The target here is a toxin from Rhizobium, and the sequence shown may be just one domain of it. The binder is a small protein of 75 residues: a loop at the front, then helices.

Target sequence: MSYRLTRRAADNIREIYRRGTEIFGEAQAEAYHLHLEYVFELIADNPQISPERTEITPPARVHPAGSHLVIYRLKDNGDVIIIAVPNARADWQDNFG

The site lies mostly on the target's helices, from Ile16 to Asp45, with a few loop residues (Met1, Ser67, Asn87, Arg89) and His68 alongside. It mixes greasy patches (Phe24, Ala31, Leu34), rings (Tyr32, His35, Tyr38) and a good deal of negative charge (Glu26, Glu30, Glu37, Glu41, Asp45).

Every binding effect described below comes from a structure prediction model, not a laboratory test. Each trial makes one or more replacements in the template, meaning the best design so far, and a replacement is kept only if the prediction improves.

Starting binder, the first template: NIPPEYPFLSIEAIAAILLQIMAELARSNSPEARRRLRRILRRFVRIMRAMRREQGEDGEMAEALEREFLDLLED

Predicted starting complex, target first:
Amino acid sequence: MSYRLTRRAADNIREIYRRGTEIFGEAQAEAYHLHLEYVFELIADNPQISPERTEITPPARVHPAGSHLVIYRLKDNGDVIIIAVPNARADWQDNFG
Amino acid sequence: NIPPEYPFLSIEAIAAILLQIMAELARSNSPEARRRLRRILRRFVRIMRAMRREQGEDGEMAEALEREFLDLLED
């Protein structure tokens, strides 16, 4: 099993790293990034770890990671696509329905 | 007091994440998955050592965790 990041997810991750470095320094930003990377690997190895959220349009799966959420879907072949990594307290659902 | 939207991990949170990675390593039967998890764990240990120098007293927790699980990093 492997995962792929959308451009949106990659942009989210870069911004998280940039803010973390600016506010807390590189060690904190790298630690937070490693946590995200672990969550991505966990999802890739266990793609159904989080259920589909049908209140989201189109349906997607949501898994927590620190103060963020990992929004992902499964392809028909079982591969994972990481769609976005929004802040858990933002209005992220407005971008999905 | 850190607003919840900021990407911050306390030493306690990092310790909890490390324990989760250790549990996943113990459960996994996939050599490839175990290799990836070990790589992430090694990088975390390196960061904890850096944070210990910056924070002093949190270093005892980080060192104890590192020592307890170090054998999982040495195959």

Trial 1. Ile17 sits in the binder's helix 1. Before I17M goes any further, tell me: does it hurt predicted binding to the target?

Result: Yes, binding is predicted to suffer, and the template stays. Ile17 packs against the target's His35, and Met17 still does. The visible losses are in the front loop, where Ile2 lets go of Phe24 and Pro4 of Arg89, while Tyr6 gains Ile16. Why a change at 17 would disturb that loop isn't clear from the contacts.

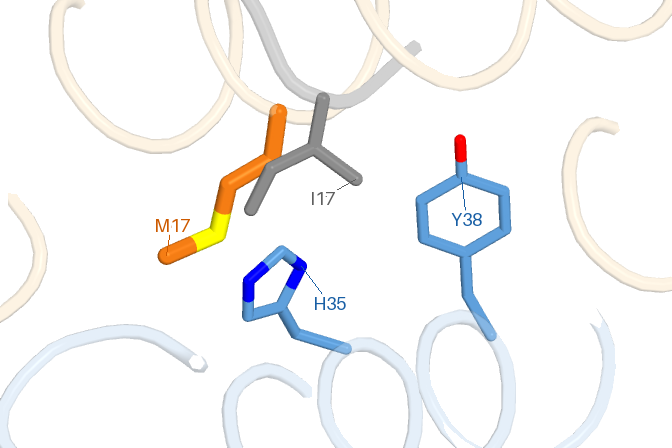
I17M in close-up, with the old side chain in gray, the new one in orange and the target's His35 and Tyr38 in blue. These views use one predicted model apiece and draw its polar contacts as dashes; the text counts only contacts that most of the models share.

Trial 2. Pick the right word for the binding of a variant with two front-loop replacements, P7G and F8Y: stronger or weaker?

Result: Neither; the two are predicted to be about equal, so the template stays. Pro7 packs on Ile16 and Tyr32, whereas Gly7 only grazes its surroundings. Tyr8 keeps Phe8's contacts with Phe24 and Gln28, probably because it is still an aromatic ring. Pro4 loses Arg89.

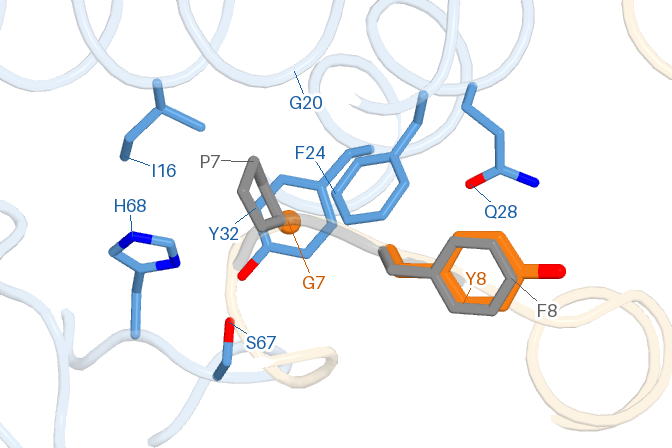
P7G and F8Y in close-up, with the target's Ile16, Gly20, Phe24, Gln28, Tyr32, Ser67 and His68.

Trial 3. Predict the consequence of F8L, in the front loop, together with L37A, in helix 2.

Result: Much weaker engagement is predicted, and the template stays. Phe8 covers Phe24 and Gln28, and Leu37 rests on Tyr38. With both changed, the model no longer places the binder reliably, so there are no new contacts to read. One replacement removes a ring and the other removes bulk; the trial can't say which matters more.

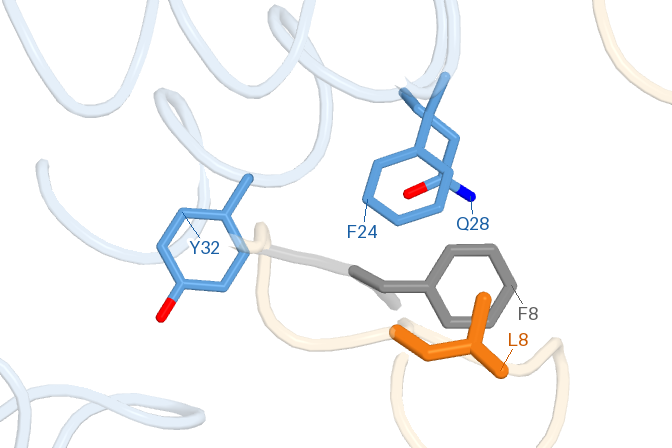
F8L in close-up, laid onto the earlier design's pose, with the target's Phe24, Gln28 and Tyr32.

Trial 4. Arg43 is in helix 2. Would the R43I variant be preferred over the template for engaging the target?

Result: No, the template is predicted to bind far better, and it stays. Arg43 forms a salt bridge with the target's Glu37 and packs on Leu34. Isoleucine can offer grease but no charge, and the predicted complex loses its definition. As the only replacement here, it suggests that the positive charge matters.

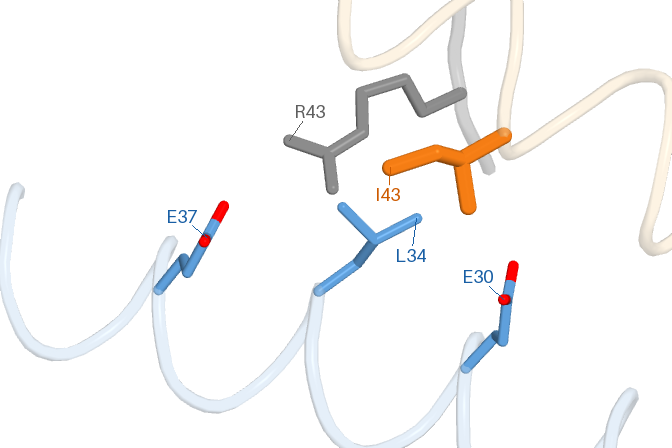
R43I in close-up, with the target's Glu30, Leu34 and Glu37.

Trial 5. Could I47F, further along helix 2, boost the binder's hold on the target?

Result: No, it is predicted to weaken binding, and the template stays. Ile47 packs on Glu30, Ala31 and Leu34; Phe47 touches Ala27 and Ala31 instead. Its neighbor Phe44 loses Ala31, although the binder's Glu24 gains contacts with Leu42 and Asn46. The larger ring is probably too bulky for this spot.

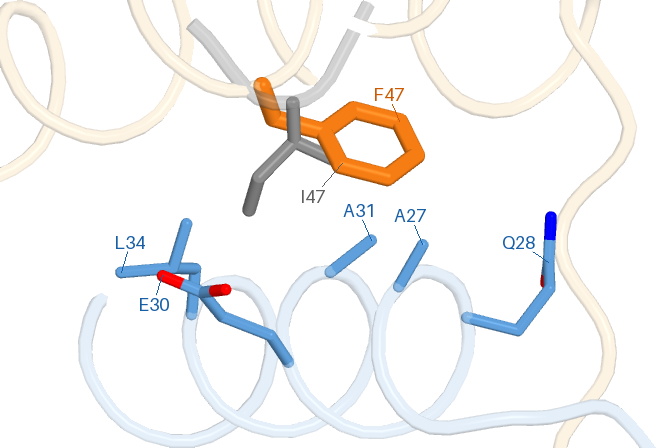
I47F in close-up, with the target's Ala27, Gln28, Glu30, Ala31 and Leu34.

Trial 6. Two aromatic residues swap for other aromatics: Y6F in the front loop and F44W in helix 2. Does the pair hurt predicted binding?

Result: Yes, badly, according to the prediction, and the template stays. Tyr6 packs on Arg19, Ile23 and Phe24, and its backbone hydrogen-bonds to Ser67. Phe44 packs on Ala31, Leu34 and His35. The variant has no dependable pose. Tryptophan's extra size may be a problem, but the two replacements can't be separated.

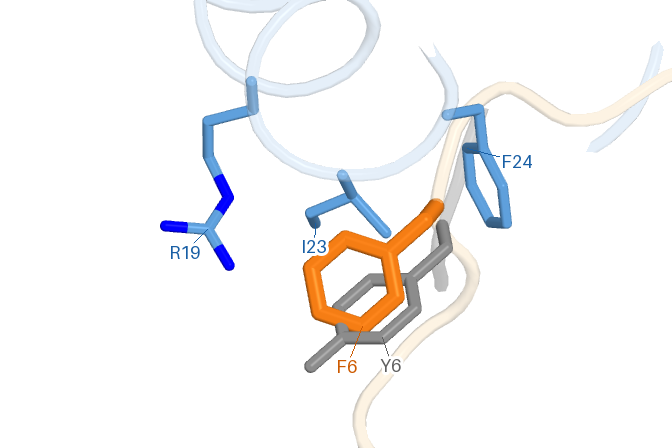
Y6F in close-up, with the target's Arg19, Ile23 and Phe24.

Trial 7. Stronger or weaker: which word fits a variant carrying L9F in the front loop plus I17A and R27N in helix 1?

Result: Weaker, by a wide margin in the prediction, so the template stays. Leu9 packs on Ala31 and Tyr32 while its backbone hydrogen-bonds to Gln28. Ile17 meets His35, and Arg27 has no lasting contact. The new arrangement can't be trusted. A change of size at 9 or 17 could be to blame, but nothing here isolates either.

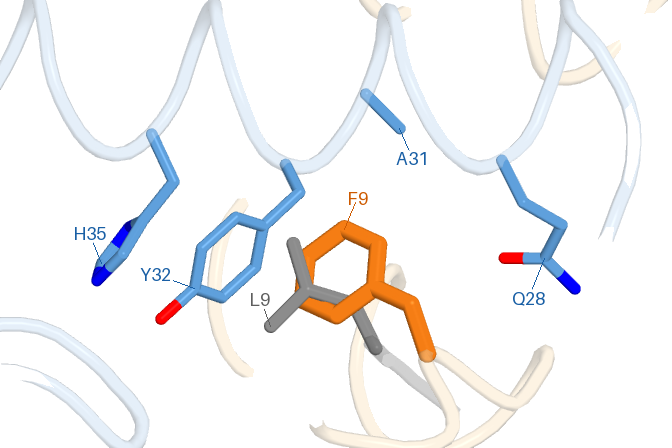
L9F in close-up, with the target's Gln28, Ala31, Tyr32 and His35.

Trial 8. What would you expect for target engagement from L9I in the front loop, I21E in helix 1 and R43E in helix 2?

Result: Much weaker engagement is predicted, and the template stays. Ile21 packs on Tyr38, and Arg43 pairs with Glu37. R43E sets a negative charge where the target is already negative, so repulsion is a likely contributor. With no settled pose, the shares of L9I and I21E remain unknown.

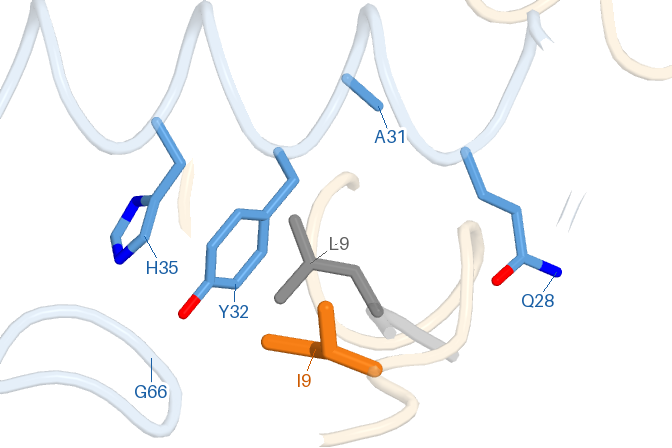
L9I in close-up, with the target's Gln28, Ala31, Tyr32, His35 and Gly66.

Trial 9. Would a variant with E24H in helix 1 and A50R in helix 2 be preferred over the template?

Result: Yes, it is predicted to bind better, and both replacements carry forward into a new template. Glu24 merely brushes Tyr38, Leu42 and Asn46. His24 hydrogen-bonds to Tyr38 and Asp45 and packs on both, as well as on Leu42. Ala50 has no steady partner, while Arg50 forms a salt bridge with Glu26 and packs on Ala27. Ile2 loses Phe24. Swapping out a negative charge and adding a positive one probably suits this acidic surface, though the two effects aren't separated.

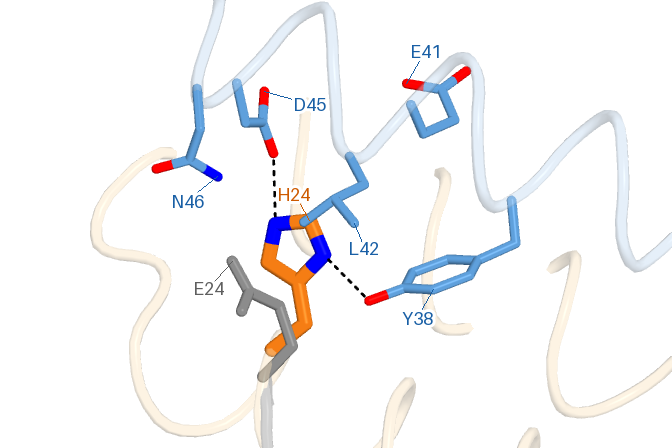
E24H in close-up, with the target's Tyr38, Glu41, Leu42, Asp45 and Asn46.

Trial 10. Could I21L in helix 1 and F44K in helix 2 together improve the binder's grip?

Result: No, they are predicted to reduce binding severely, and the template from trial 9 stays. Ile21 packs on Tyr38, and Phe44 on Ala31, Leu34 and His35. The variant's pose is too uncertain to interpret. Lysine puts a charge where a greasy ring faced Ala31 and Leu34, a plausible cause, but I21L came along too.

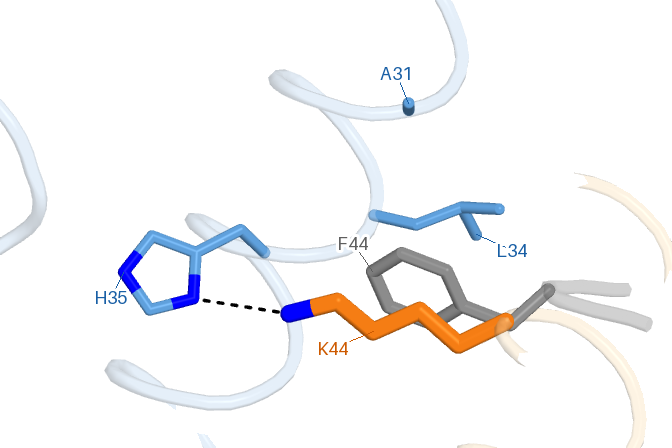
F44K in close-up, with the target's Ala31, Leu34 and His35.

Trial 11. Now three at once: F8Y in the front loop, I17T in helix 1 and I47A in helix 2. Is predicted binding hurt?

Result: No, it is predicted to improve, and all three replacements join the template. Tyr8 keeps Phe24 and Gln28. Thr17 exchanges packing on His35 for a hydrogen bond to it. Ala47 touches only Glu30, where Ile47 also reached Ala27, Ala31 and Leu34. In the front loop, Ile2 regains Phe24, and the backbones of Pro4 and Tyr6 hydrogen-bond to Ser67. The firmer loop may outweigh the thinner packing at 47, but no single replacement earns the credit.

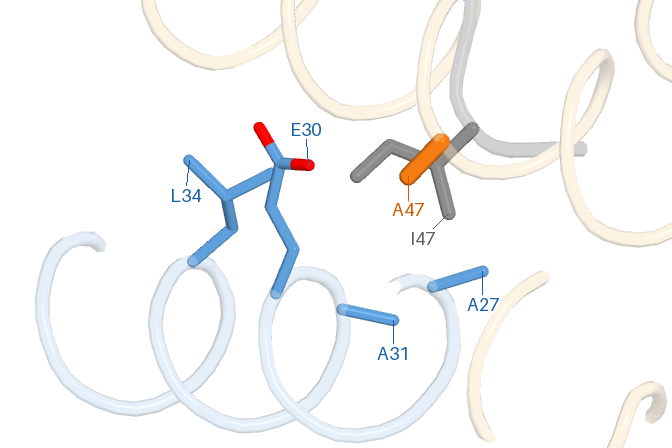
I47A in close-up, with the target's Ala27, Glu30, Ala31 and Leu34.

Trial 12. P7M is in the front loop, R36H and R50K in helix 2. Is this variant's binding stronger or weaker?

Result: Weaker, says the prediction, and the template stays. Met7 leaves Ile16 and Tyr32 for Arg19. His36 still packs on Glu41 but loses Arg36's salt bridge to it, and Lys50 packs on Ala27 without Arg50's salt bridge to Glu26. Pro4 also loses its bond to Ser67. The two missing charge pairs probably contribute, alongside whatever P7M does.

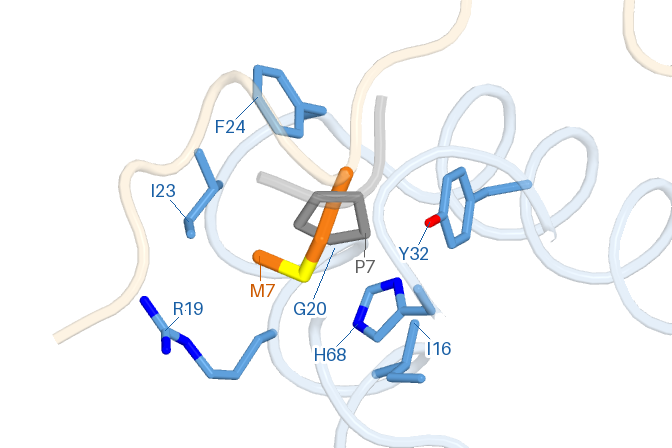
P7M in close-up, with the target's Ile16, Arg19, Gly20, Ile23, Phe24, Tyr32 and His68.

Trial 13. Predict what E5Q and L9V, both in the front loop, and A47L, in helix 2, do to engagement.

Result: Weaker engagement is predicted, so the template stays. Position 5 loses its backbone hydrogen bond to Asn87. Val9 keeps the backbone bond to Gln28 but trades His35 for Ala31. Leu47 does gain Ala27 and Ala31, yet Phe44 loses Ala31, Ile40 loses Tyr38 and Tyr6 loses its bond to Ser67. Extra bulk at 47 may crowd its neighbors, though three replacements share the result.

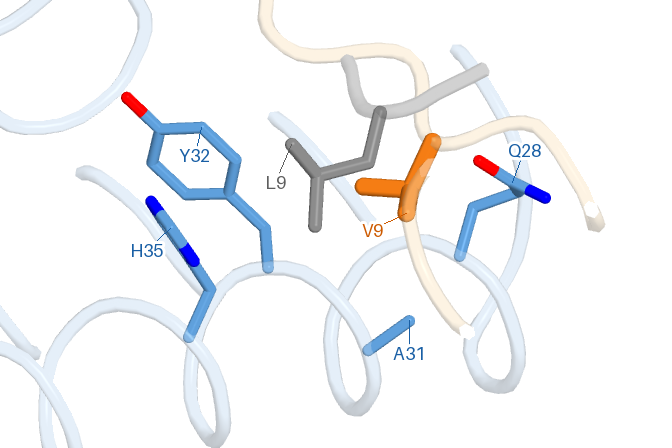
L9V in close-up, with the target's Gln28, Ala31, Tyr32 and His35.

Trial 14. Would you take I21L with R27M, both in helix 1, over the template?

Result: No, the template is predicted to bind better, and it stays. Leu21 packs on Tyr38 just as Ile21 does. Arg27 only skims Leu42, and Met27 has no steady contact. Losing a positive charge near an acidic surface might cost something, but the contacts don't really explain the drop.

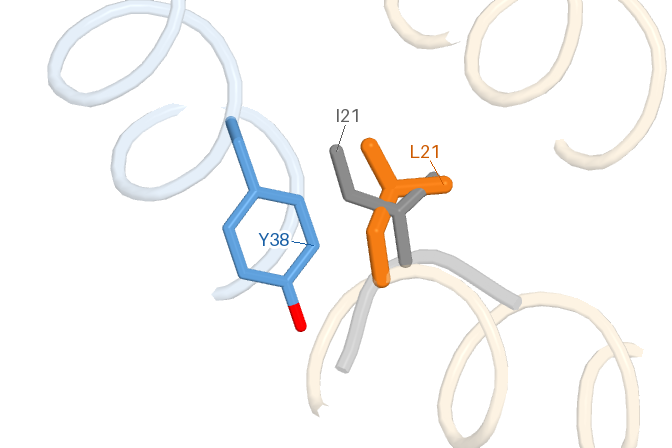
I21L in close-up, with the target's Tyr38.

Trial 15. Could L37M, in helix 2, boost binding?

Result: No, it is predicted to reduce it, and the template stays. Met37 keeps Tyr38 and even adds Glu41. Elsewhere, however, His24 loses both its hydrogen bond to Tyr38 and its packing there, and Ile14 loses Ala31. The longer, more flexible side chain may unsettle the neighborhood of Tyr38.

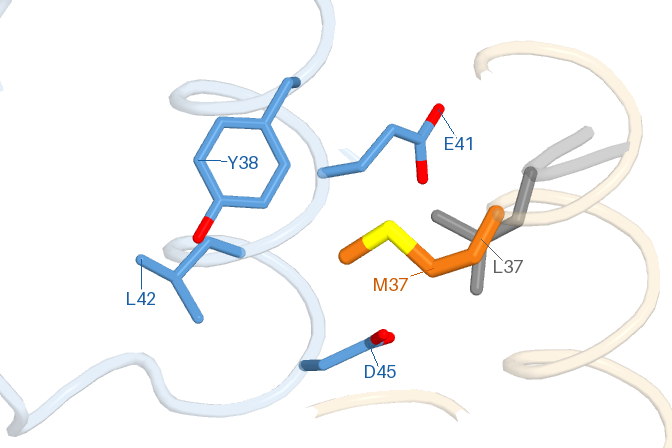
L37M in close-up, with the target's Tyr38, Glu41, Leu42 and Asp45.

Trial 16. L37K and F44Y both fall in helix 2. Do they hurt predicted binding?

Result: Yes, heavily, in the model's view, and the template stays. Leu37 packs on Tyr38, and Phe44 on Ala31, Leu34 and His35. No trustworthy arrangement emerges for the variant. Both replacements add polarity to greasy positions, which probably works against them, but their effects can't be divided.

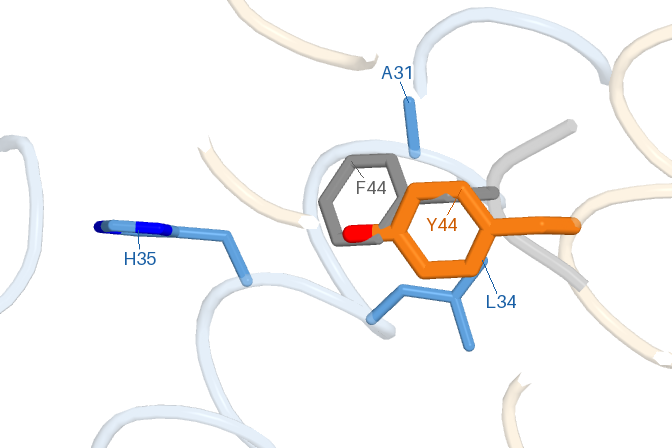
F44Y in close-up, with the target's Ala31, Leu34 and His35.

Trial 17. One replacement, F44L, again in helix 2: stronger or weaker?

Result: Stronger, by prediction, and F44L enters the template. Leu44 keeps Ala31 and Leu34 but gives up His35, while nearby Ala47 gains Ala31. A smaller side chain that is still greasy seems to suit this patch, perhaps by leaving its neighbor more room.

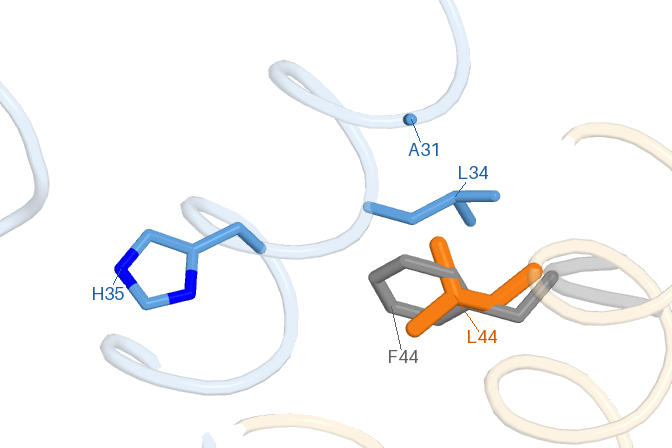
F44L in close-up, with the target's Ala31, Leu34 and His35.

Trial 18. Ile14 is in helix 1. What should I14N do to target engagement?

Result: Much weaker engagement is predicted, and the template stays. Ile14 packs on Ala31; Asn14 hydrogen-bonds to His35 instead. Arg50 gains a salt bridge with Glu30 as Arg43 loses its own, and Gln55 picks up a bond to Gln28. The new polar contacts apparently don't repay the loss of a greasy side chain.

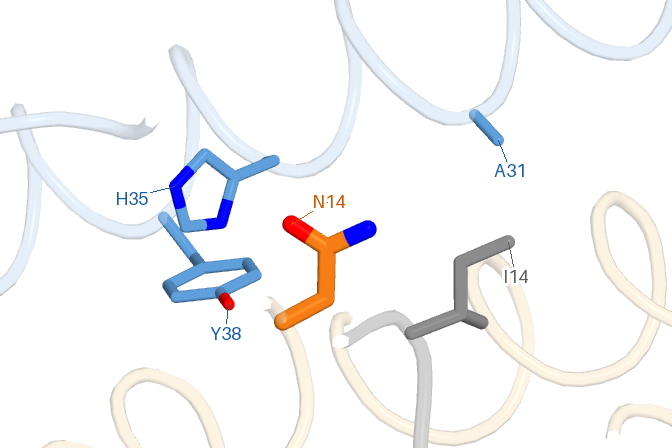
I14N in close-up, with the target's Ala31, His35 and Tyr38.

The overall best is therefore the template from trial 17, carrying F8Y, I17T, E24H, F44L, I47A and A50R. It is predicted to bind far better than the starting design, with a confidently modelled interface.

Final binder: NIPPEYPYLSIEAIAATLLQIMAHLARSNSPEARRRLRRILRRLVRAMRRMRREQGEDGEMAEALEREFLDLLED

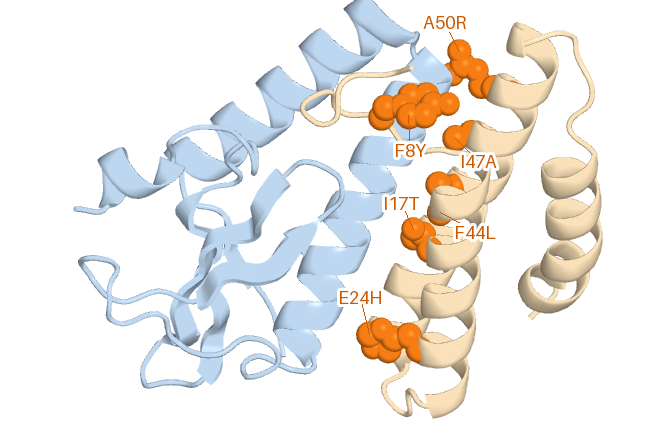
The whole final complex, with the target in pale blue, the binder in pale orange and the side chains that differ from the start as orange spheres.

So what does this target want from a binder? The predictions favor a greasy core ringed by positive charge. Ile14, Ile21, Leu37 and Leu44 supply the core, against Ala31, Leu34 and Tyr38. Asparagine at 14 and methionine at 37 each do harm alone, and leucine at 44 helps alone. Polar or charged side chains at 21, 37 and 44 appear only in failing combinations, so avoiding them is sensible but less certain.

Around that core, the acidic residues favor arginine at 36, 43 and 50. The case is clearest at 43, where isoleucine alone is very costly; at 36 and 50 it rests on combined replacements. His24 fits beside Tyr38 and Asp45, again on combined evidence.

Position 47 favors something small: phenylalanine alone hurts, and leucine appears in a weaker trio. Position 17 tolerates threonine, which bonds to His35, while methionine alone is worse.

In the front loop, an aromatic residue at 8 covers Phe24, and leucine at 9 looks like the safe choice, since every variant there came in a losing group. Backbone bonds to Ser67, Asn87 and Gln28 help define the loop's pose, so replacements that might shift it deserve caution.